Client: Which surface of the target, an REase AHJR-like domain-containing protein from Candidatus Marsarchaeota, does my 63-residue minibinder cover?

Target: MKYEGGLFLGLEVVAPSEEGREIAKAAMLHYLSQGYWVFPVTTAAPAGGAPDLIAVRGDPVAVEIESSNEVETHPEQVAANMVKPSTKRFKEVHVWTSHEKLERVRQILESLDAQEKSKVRLFSPSSAPPPEPIPLKKVLLKFGHKVYAVPSEEVTPEVYEMRSRAKVVKEDGKLVLRCDGREVRLTILSEGE

Starting binder: MKFELTAEVRTGDKRKRYHKTIDSDDLIEAILKMIDFIQKIYKNNIDELVIFSDEYDLFLRVI

Predicted structure:
Amino acid sequence: MKYEGGLFLGLEVVAPSEEGREIAKAAMLHYLSQGYWVFPVTTAAPAGGAPDLIAVRGDPVAVEIESSNEVETHPEQVAANMVKPSTKRFKEVHVWTSHEKLERVRQILESLDAQEKSKVRLFSPSSAPPPEPIPLKKVLLKFGHKVYAVPSEEVTPEVYEMRSRAKVVKEDGKLVLRCDGREVRLTILSEGE
Amino acid sequence: MKFELTAEVRTGDKRKRYHKTIDSDDLIEAILKMIDFIQKIYKNNIDELVIFSDEYDLFLRVI
Repeated sequence: MKYEGGLFLGLEVVAPSEEGREIAKAAMLHYLSQGYWVFPVTTAAPAGGAPDLIAVRGDPVAVEIESSNEVETHPEQVAANMVKPSTKRFKEVHVWTSHEKLERVRQILESLDAQEKSKVRLFSPSSAPPPEPIPLKKVLLKFGHKVYAVPSEEVTPEVYEMRSRAKVVKEDGKLVLRCDGREVRLTILSEGE
Repeated sequence: MKFELTAEVRTGDKRKRYHKTIDSDDLIEAILKMIDFIQKIYKNNIDELVIFSDEYDLFLRVI
């Protein structure tokens, strides 16, 4: 894999629906504002699954994002996510859903064993602090052995689509992607190896 | 199982990479061990952390 999408692209894997991505962003803003390190998990884990996010300030917290549609159409999966094997490594599991579905998720939570319930906390975007601007400001792009940080707003769907096919050069302090007679120039915020 | 993970840490203008082979039951545990390793070195004194591996199509990021 020569490109690694930043946090922006990982949210699509974590939360494929638009509502899910908005809930995930709210969750991330909440944890970041509270001093946590927040990691979207962008790949499937081995057996037992993976949390949608990992939030760390001391002991790690498993974070599950459940859209309104997931709560309505797959309540059994919502319950399963609260207790899936990967969450055994975490002292707490935080479930984020829409404000409208909080009560339904609470009902699902009440169906769990007392020990399992004790690990789970429920959240919605409306119960989180107001957003401070947390810059999801950078995406890391890897070409060969070099990693470049570029502004997230410059990583458009076109750039994302080009990333595996483009010839990439550094010209005039910019990262230049060329493909099919087209050229996109990206700001280099930093680079490393 | 063995998991090969790379962590790249930025503090100010400095960057440093840590490459570790982590013996673990699964990928999530390996990721948590890598996070713990970095956190013990830096506490909360970092500006950016990326954990990745080409082998597992993995990309994790903190801002």

Consultant: It covers a largely hydrophobic patch of strands and loops. The binder's helix lies across target Trp37, Phe39, Ile54, Val56, Arg89 and Phe90, while its fourth strand runs beside target Val41 to Thr43. All structures and binding outcomes here are computed, not measured. Each variant is compared with the parent sequence, the best design so far.

Client: Would the binder mutations D54S and L58I likely compromise its hold?

Consultant: Unlikely; the predicted hold stays about the same, so the parent sequence stands. Binder position 54 loses a faint contact with target Glu4, and position 58 trades packing against target Thr43 for a backbone hydrogen bond to Thr42. The binder shifts, with a gain and a loss elsewhere that may cancel out.

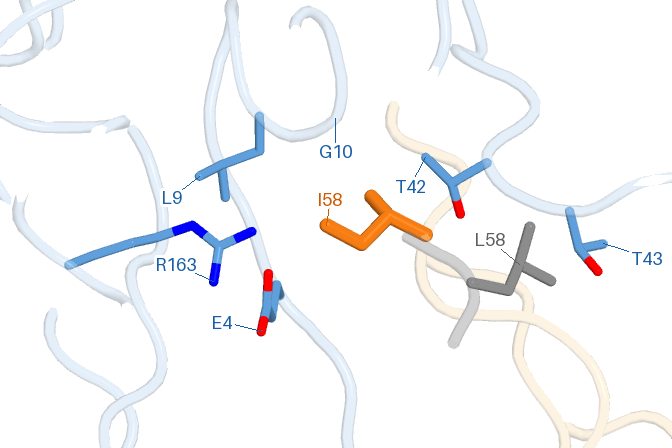
L58I near target Thr42 and Thr43, with the old side chain gray, the new one orange and target residues blue. Only one of the repeated predictions is pictured each time, with dashes for its possible hydrogen bonds; some don't hold up in repeat predictions, and the text doesn't count them.

Client: What would you expect from E29K with F52L?

Consultant: Expect weaker binding. In the parent sequence, Glu29 rests against target Arg89, and Phe52 against target Glu4. The variant cannot be placed reliably. Lysine may repel the arginine, but either mutation could be responsible.

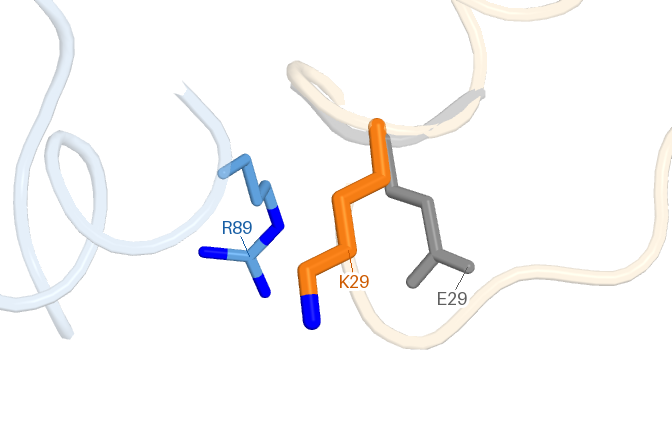
E29K beside target Arg89, with the variant overlaid on the parent's pose.

Client: Should I expect E8V, I31R and I35V to boost binding?

Consultant: No, expect a decline. Binder Ile35 sits against target Trp37, Phe39 and Val56, while binder Glu8 and Ile31 only graze target Glu193 and Ile54, respectively. The new contacts are uncertain, but valine may underfill the hydrophobic patch, and arginine would bring a charge beside it.

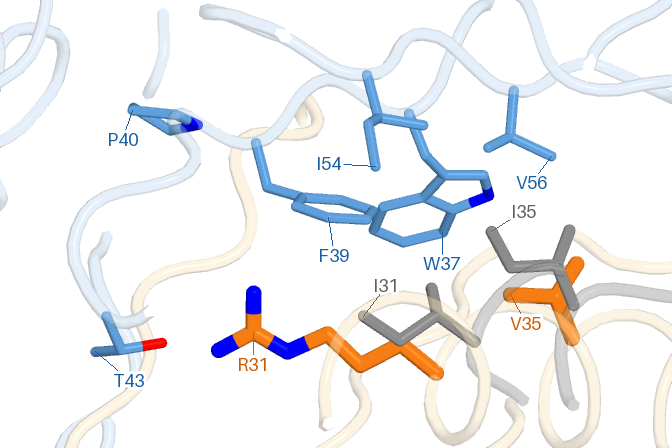
I35V and I31R near target Trp37, Phe39, Ile54 and Val56.

Client: Does the E8P, R17I, N44Q variant show enhanced affinity over the parent sequence?

Consultant: No, predicted affinity is diminished, and no dependable pose emerges. Binder Glu8 and Arg17 merely brush target Glu193, as binder Asn44 does target Trp37, so contacts explain little. Proline, lacking a backbone NH, might disturb the binder's first strand.

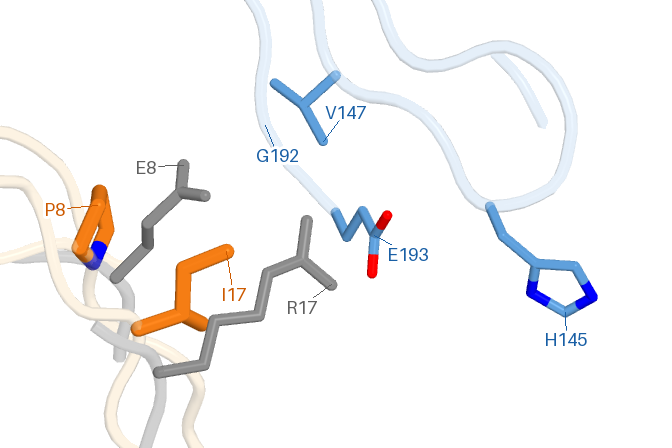
R17I and E8P near target His145 and Glu193, overlaid on the parent's pose.

Client: If F59S and R61Y were made, would binding suffer?

Consultant: No, it is predicted to hold steady, and neither mutation is kept. Binder Ser59 loses the packing against target Glu4 but retains the backbone hydrogen bond to Thr42, which needs no aromatic ring. Binder position 61 swaps a hydrogen bond to target Lys138's backbone for one to Leu9's and meets target Pro40, perhaps compensating.

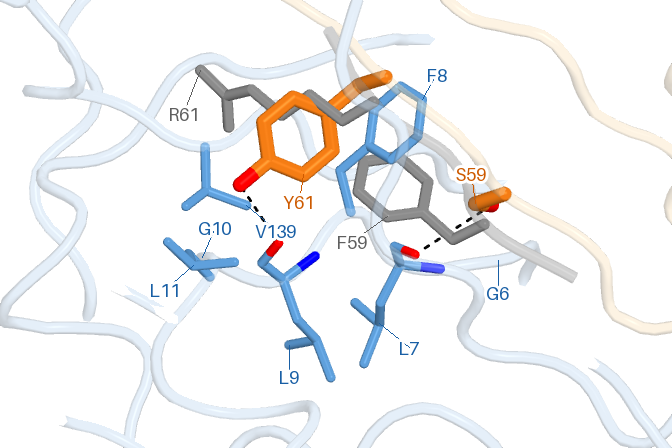
R61Y and F59S near target Leu7, Phe8 and Leu9.

Client: Would Y56L with D57Q likely compromise the hold?

Consultant: Unlikely; the modelled hold is similar, and the parent sequence stays. Binder Tyr56's backbone hydrogen bond to target Thr43 and binder Asp57's glancing contacts disappear, with no steady replacements. The pose moves, and binder Leu60 leaves target Val41. The contacts don't explain why this costs so little.

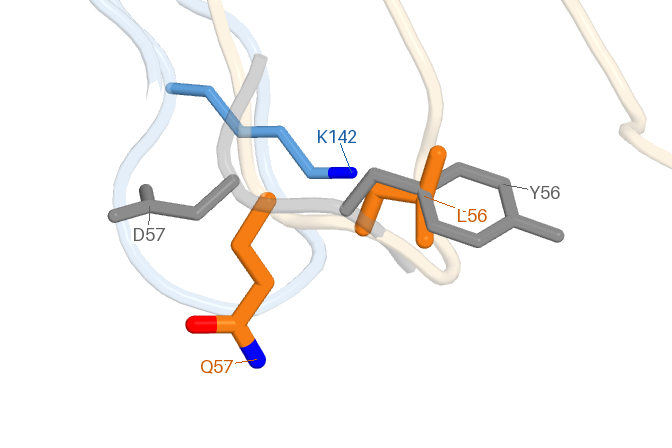
D57Q and Y56L with target Lys142, the parent overlaid on the new pose.

Client: What would you expect if L32Y and L60I were applied?

Consultant: Expect much weaker binding. Binder Leu32 nestles among target Ile54, Pro60, Arg89 and Phe90, and binder Leu60 lies on target Phe39 and Val41. The variant's placement is unresolved. Tyrosine may be too bulky for that pocket, though isoleucine's different branching could also matter.

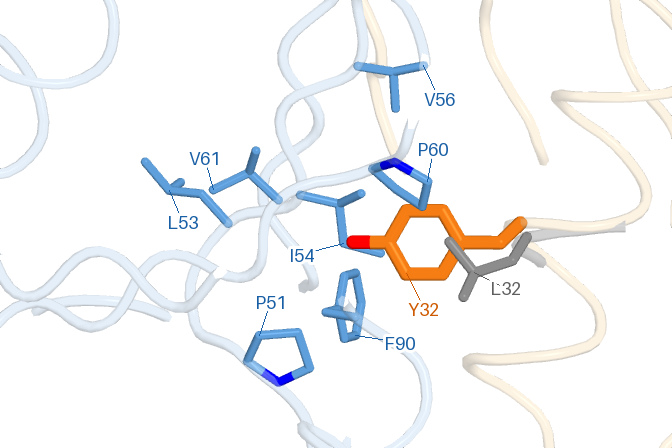
L32Y among target Ile54, Pro60 and Phe90, overlaid on the parent's pose.

Client: Should I expect Q39R, V62M and I63V to boost binding?

Consultant: Yes, a large boost is predicted, and this becomes the parent sequence. Binder Arg39 keeps glutamine's contact with target Trp37, adds Val56 and Arg57, and hydrogen-bonds to Arg57's backbone. Binder Met62, like valine before it, covers target Trp37 and Phe39. Binder position 63 moves from target Leu7 and Leu136 to target Met28, Leu32, Val38 and Pro40, pairing backbones with Val38. These gains plausibly outweigh binder Leu58's lost packing against target Thr43, but no single mutation can take the credit.

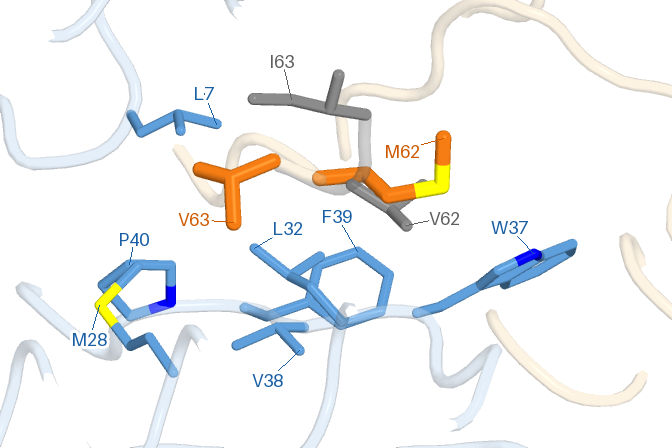
I63V and V62M near target Met28, Leu32, Trp37, Val38 and Phe39.

Client: Does the L27Y, L32I, D57L variant show enhanced affinity?

Consultant: No, computed affinity is greatly diminished. Binder Ile32 retains only target Phe90 from leucine's pocket, and binder position 27 moves from target Pro46 to Thr43 and Ala45. Binder position 57, previously marginal, gains target Leu141 and a backbone hydrogen bond to Thr42. As the pose shifts, binder Asp25 and Glu29 lose target Arg89, binder Met62 loses target Phe39, and binder Arg15 nears the like-charged target Lys138. The losses apparently dominate.

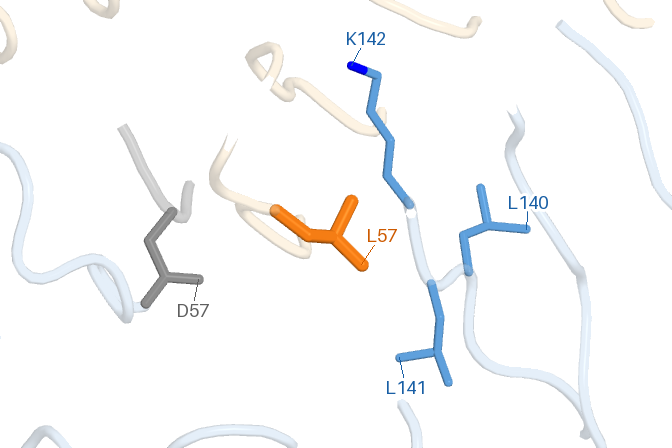
D57L near target Leu140, Leu141 and Lys142, the parent overlaid on the new pose.

Client: If L32W, N44R and V63F were made, would binding suffer?

Consultant: Yes, predicted binding suffers badly, with no trustworthy pose. Binder Asn44 only skims target Trp37, but binder Leu32 and Val63 occupy pockets by target Phe90 and Met28, respectively. Large aromatic rings may overfill either.

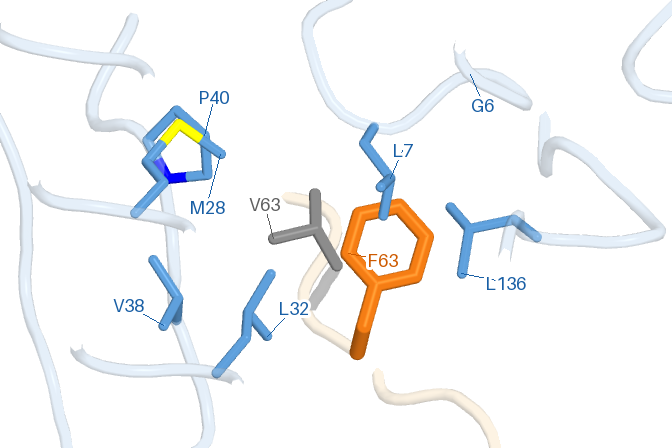
V63F near target Met28, Leu32, Val38 and Pro40, overlaid on the parent's pose.

Client: Would M62T with V63Y likely compromise the hold?

Consultant: Yes, the predicted hold weakens. Binder Thr62 still meets target Trp37 and Phe39 and adds a hydrogen bond to Val38's backbone. Binder Tyr63, however, gives up valine's pocket and backbone pairing, lying against target Leu7 and Leu136 and hydrogen-bonding to the Gly6 and Leu7 backbones. That suggests the pocket is worth more than the replacement contacts.

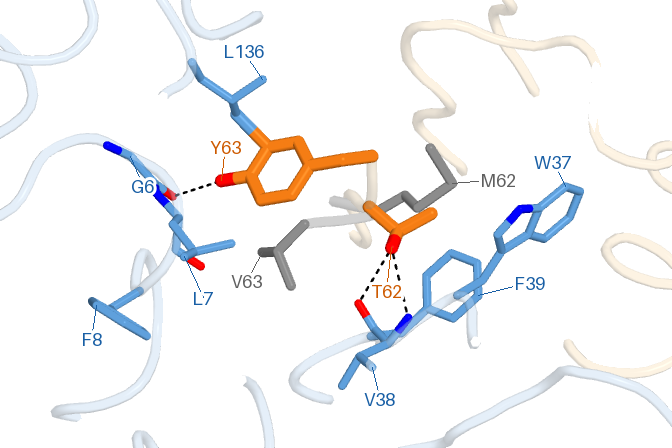
V63Y and M62T near target Leu7, Trp37, Val38 and Leu136, the parent overlaid on the new pose.

Client: What would you expect from F52N with L58F?

Consultant: Expect far weaker binding. Binder Phe52 leans on target Lys142, whereas asparagine finds no lasting partner. Binder Phe58 engages target Thr43 more fully than leucine, and the pose shifts. These modest contact changes don't account for so large a drop.

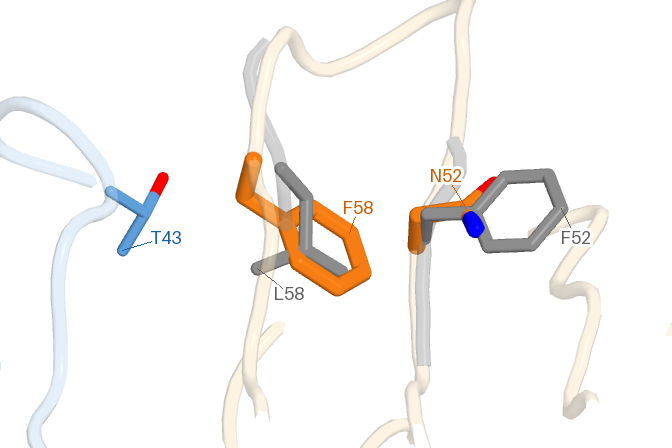
L58F and F52N with target Thr43, the parent overlaid on the new pose.

Client: Should I expect R15Y, D26T and I35W to boost binding?

Consultant: No, expect a steep decline. Binder Arg15 hydrogen-bonds to target Ser190, binder Asp26 forms a salt bridge with target Arg89, and binder Ile35 fits against target Trp37, Phe39 and Val56. The new arrangement is uncertain, but threonine cannot supply the charge, and tryptophan may crowd the patch.

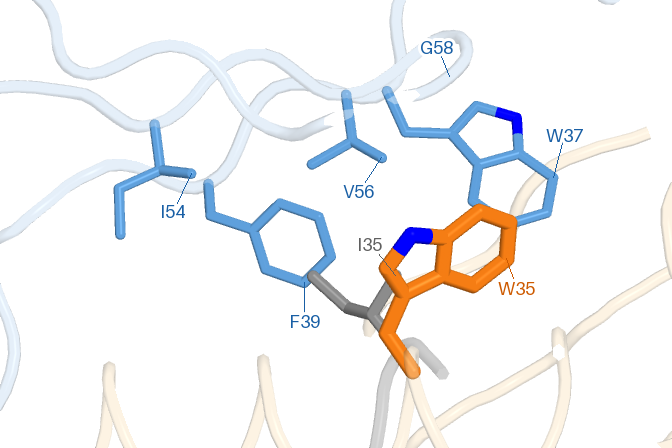
I35W near target Trp37, Phe39 and Val56.

Client: Does the E48D, D57E, M62E variant show enhanced affinity?

Consultant: No, predicted affinity is sharply diminished, without a clear docking position. Binder Glu48 contacts target Leu140, binder Asp57 hardly reaches target Thr43 and Ala44, and binder Met62 covers target Trp37 and Phe39. Burying glutamate's charge against those rings is a plausible cost, though it is not isolated here.

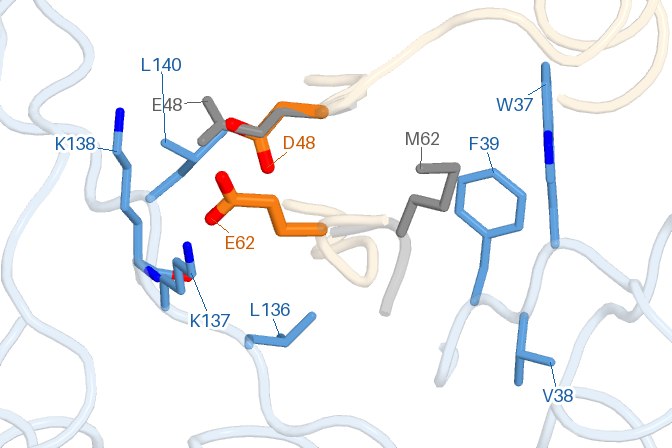
M62E and E48D near target Trp37, Phe39 and Leu140, overlaid on the parent's pose.

Client: If D25E and I41R were made, would binding suffer?

Consultant: No, predicted binding improves, making this the parent sequence. Binder Glu25 keeps aspartate's salt bridge to target Arg89 and also packs against it, perhaps through its extra reach. The pose adjusts, and binder Phe59 gains a backbone-to-backbone hydrogen bond with target Thr42. Binder position 41 has no stable contact before or after, but could contribute indirectly.

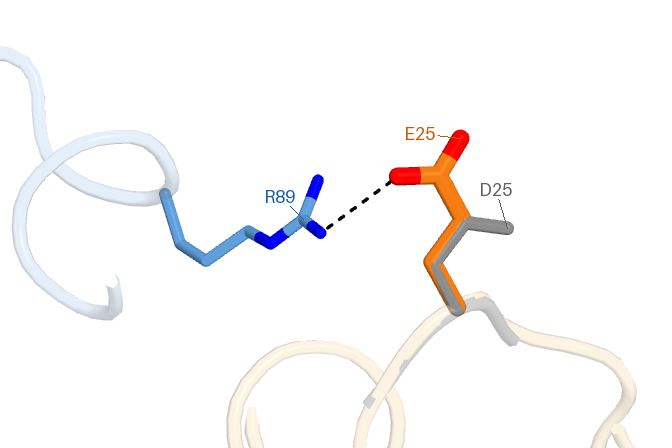
D25E beside target Arg89, the parent overlaid on the new pose.

Client: Would L32M, I35V and L58K likely compromise the hold?

Consultant: Yes, the predicted hold is far weaker, and the variant's contacts are unreliable. Binder Leu32 and Ile35 cover the hydrophobic stretch from target Phe90 to Trp37, where flexible methionine and smaller valine may fit less snugly. Lysine also puts a charge where binder Leu58 meets target Thr43.

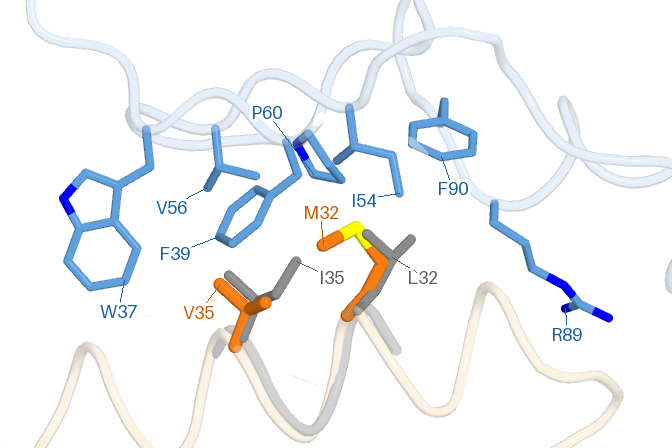
L32M and I35V near target Trp37, Phe39, Ile54 and Phe90, overlaid on the parent's pose.

Client: Which design comes out best overall?

Consultant: The one carrying D25E, Q39R, I41R, V62M and I63V. It is predicted to bind far better than the start, with a confidently modelled interface.

Final binder: MKFELTAEVRTGDKRKRYHKTIDSEDLIEAILKMIDFIRKRYKNNIDELVIFSDEYDLFLRMV

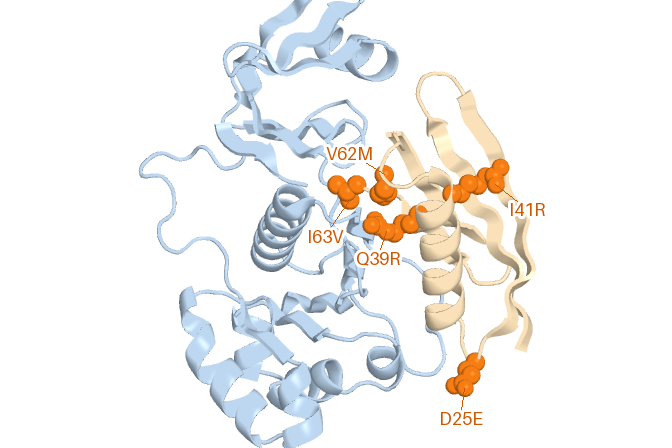
The final complex, with the target pale blue, the binder pale orange and side chains that differ from the start as orange spheres.

Client: So what does this target want from a binder?

Consultant: The predictions favor medium-sized hydrophobic side chains at the center: binder Leu32 by target Ile54 and Phe90, and binder Ile35, Leu49 and Met62 over target Trp37 and Phe39, with binder Leu60 alongside. They favor a combination of a long arginine at binder position 39, reaching target Arg57's backbone, and a compact valine at 63, pairing with target Val38. In the best design, acidic binder residues 25, 26 and 29 surround target Arg89, and the fourth strand hydrogen-bonds through its backbone to target Thr42, tolerating some side-chain variety.

The predictions disfavor variants that replace binder Leu32 or Ile35, put aromatic rings at 63, charge position 62, replace Phe52 or remove acids near target Arg89. Because these mutations all come in combinations, each individual preference remains an inference.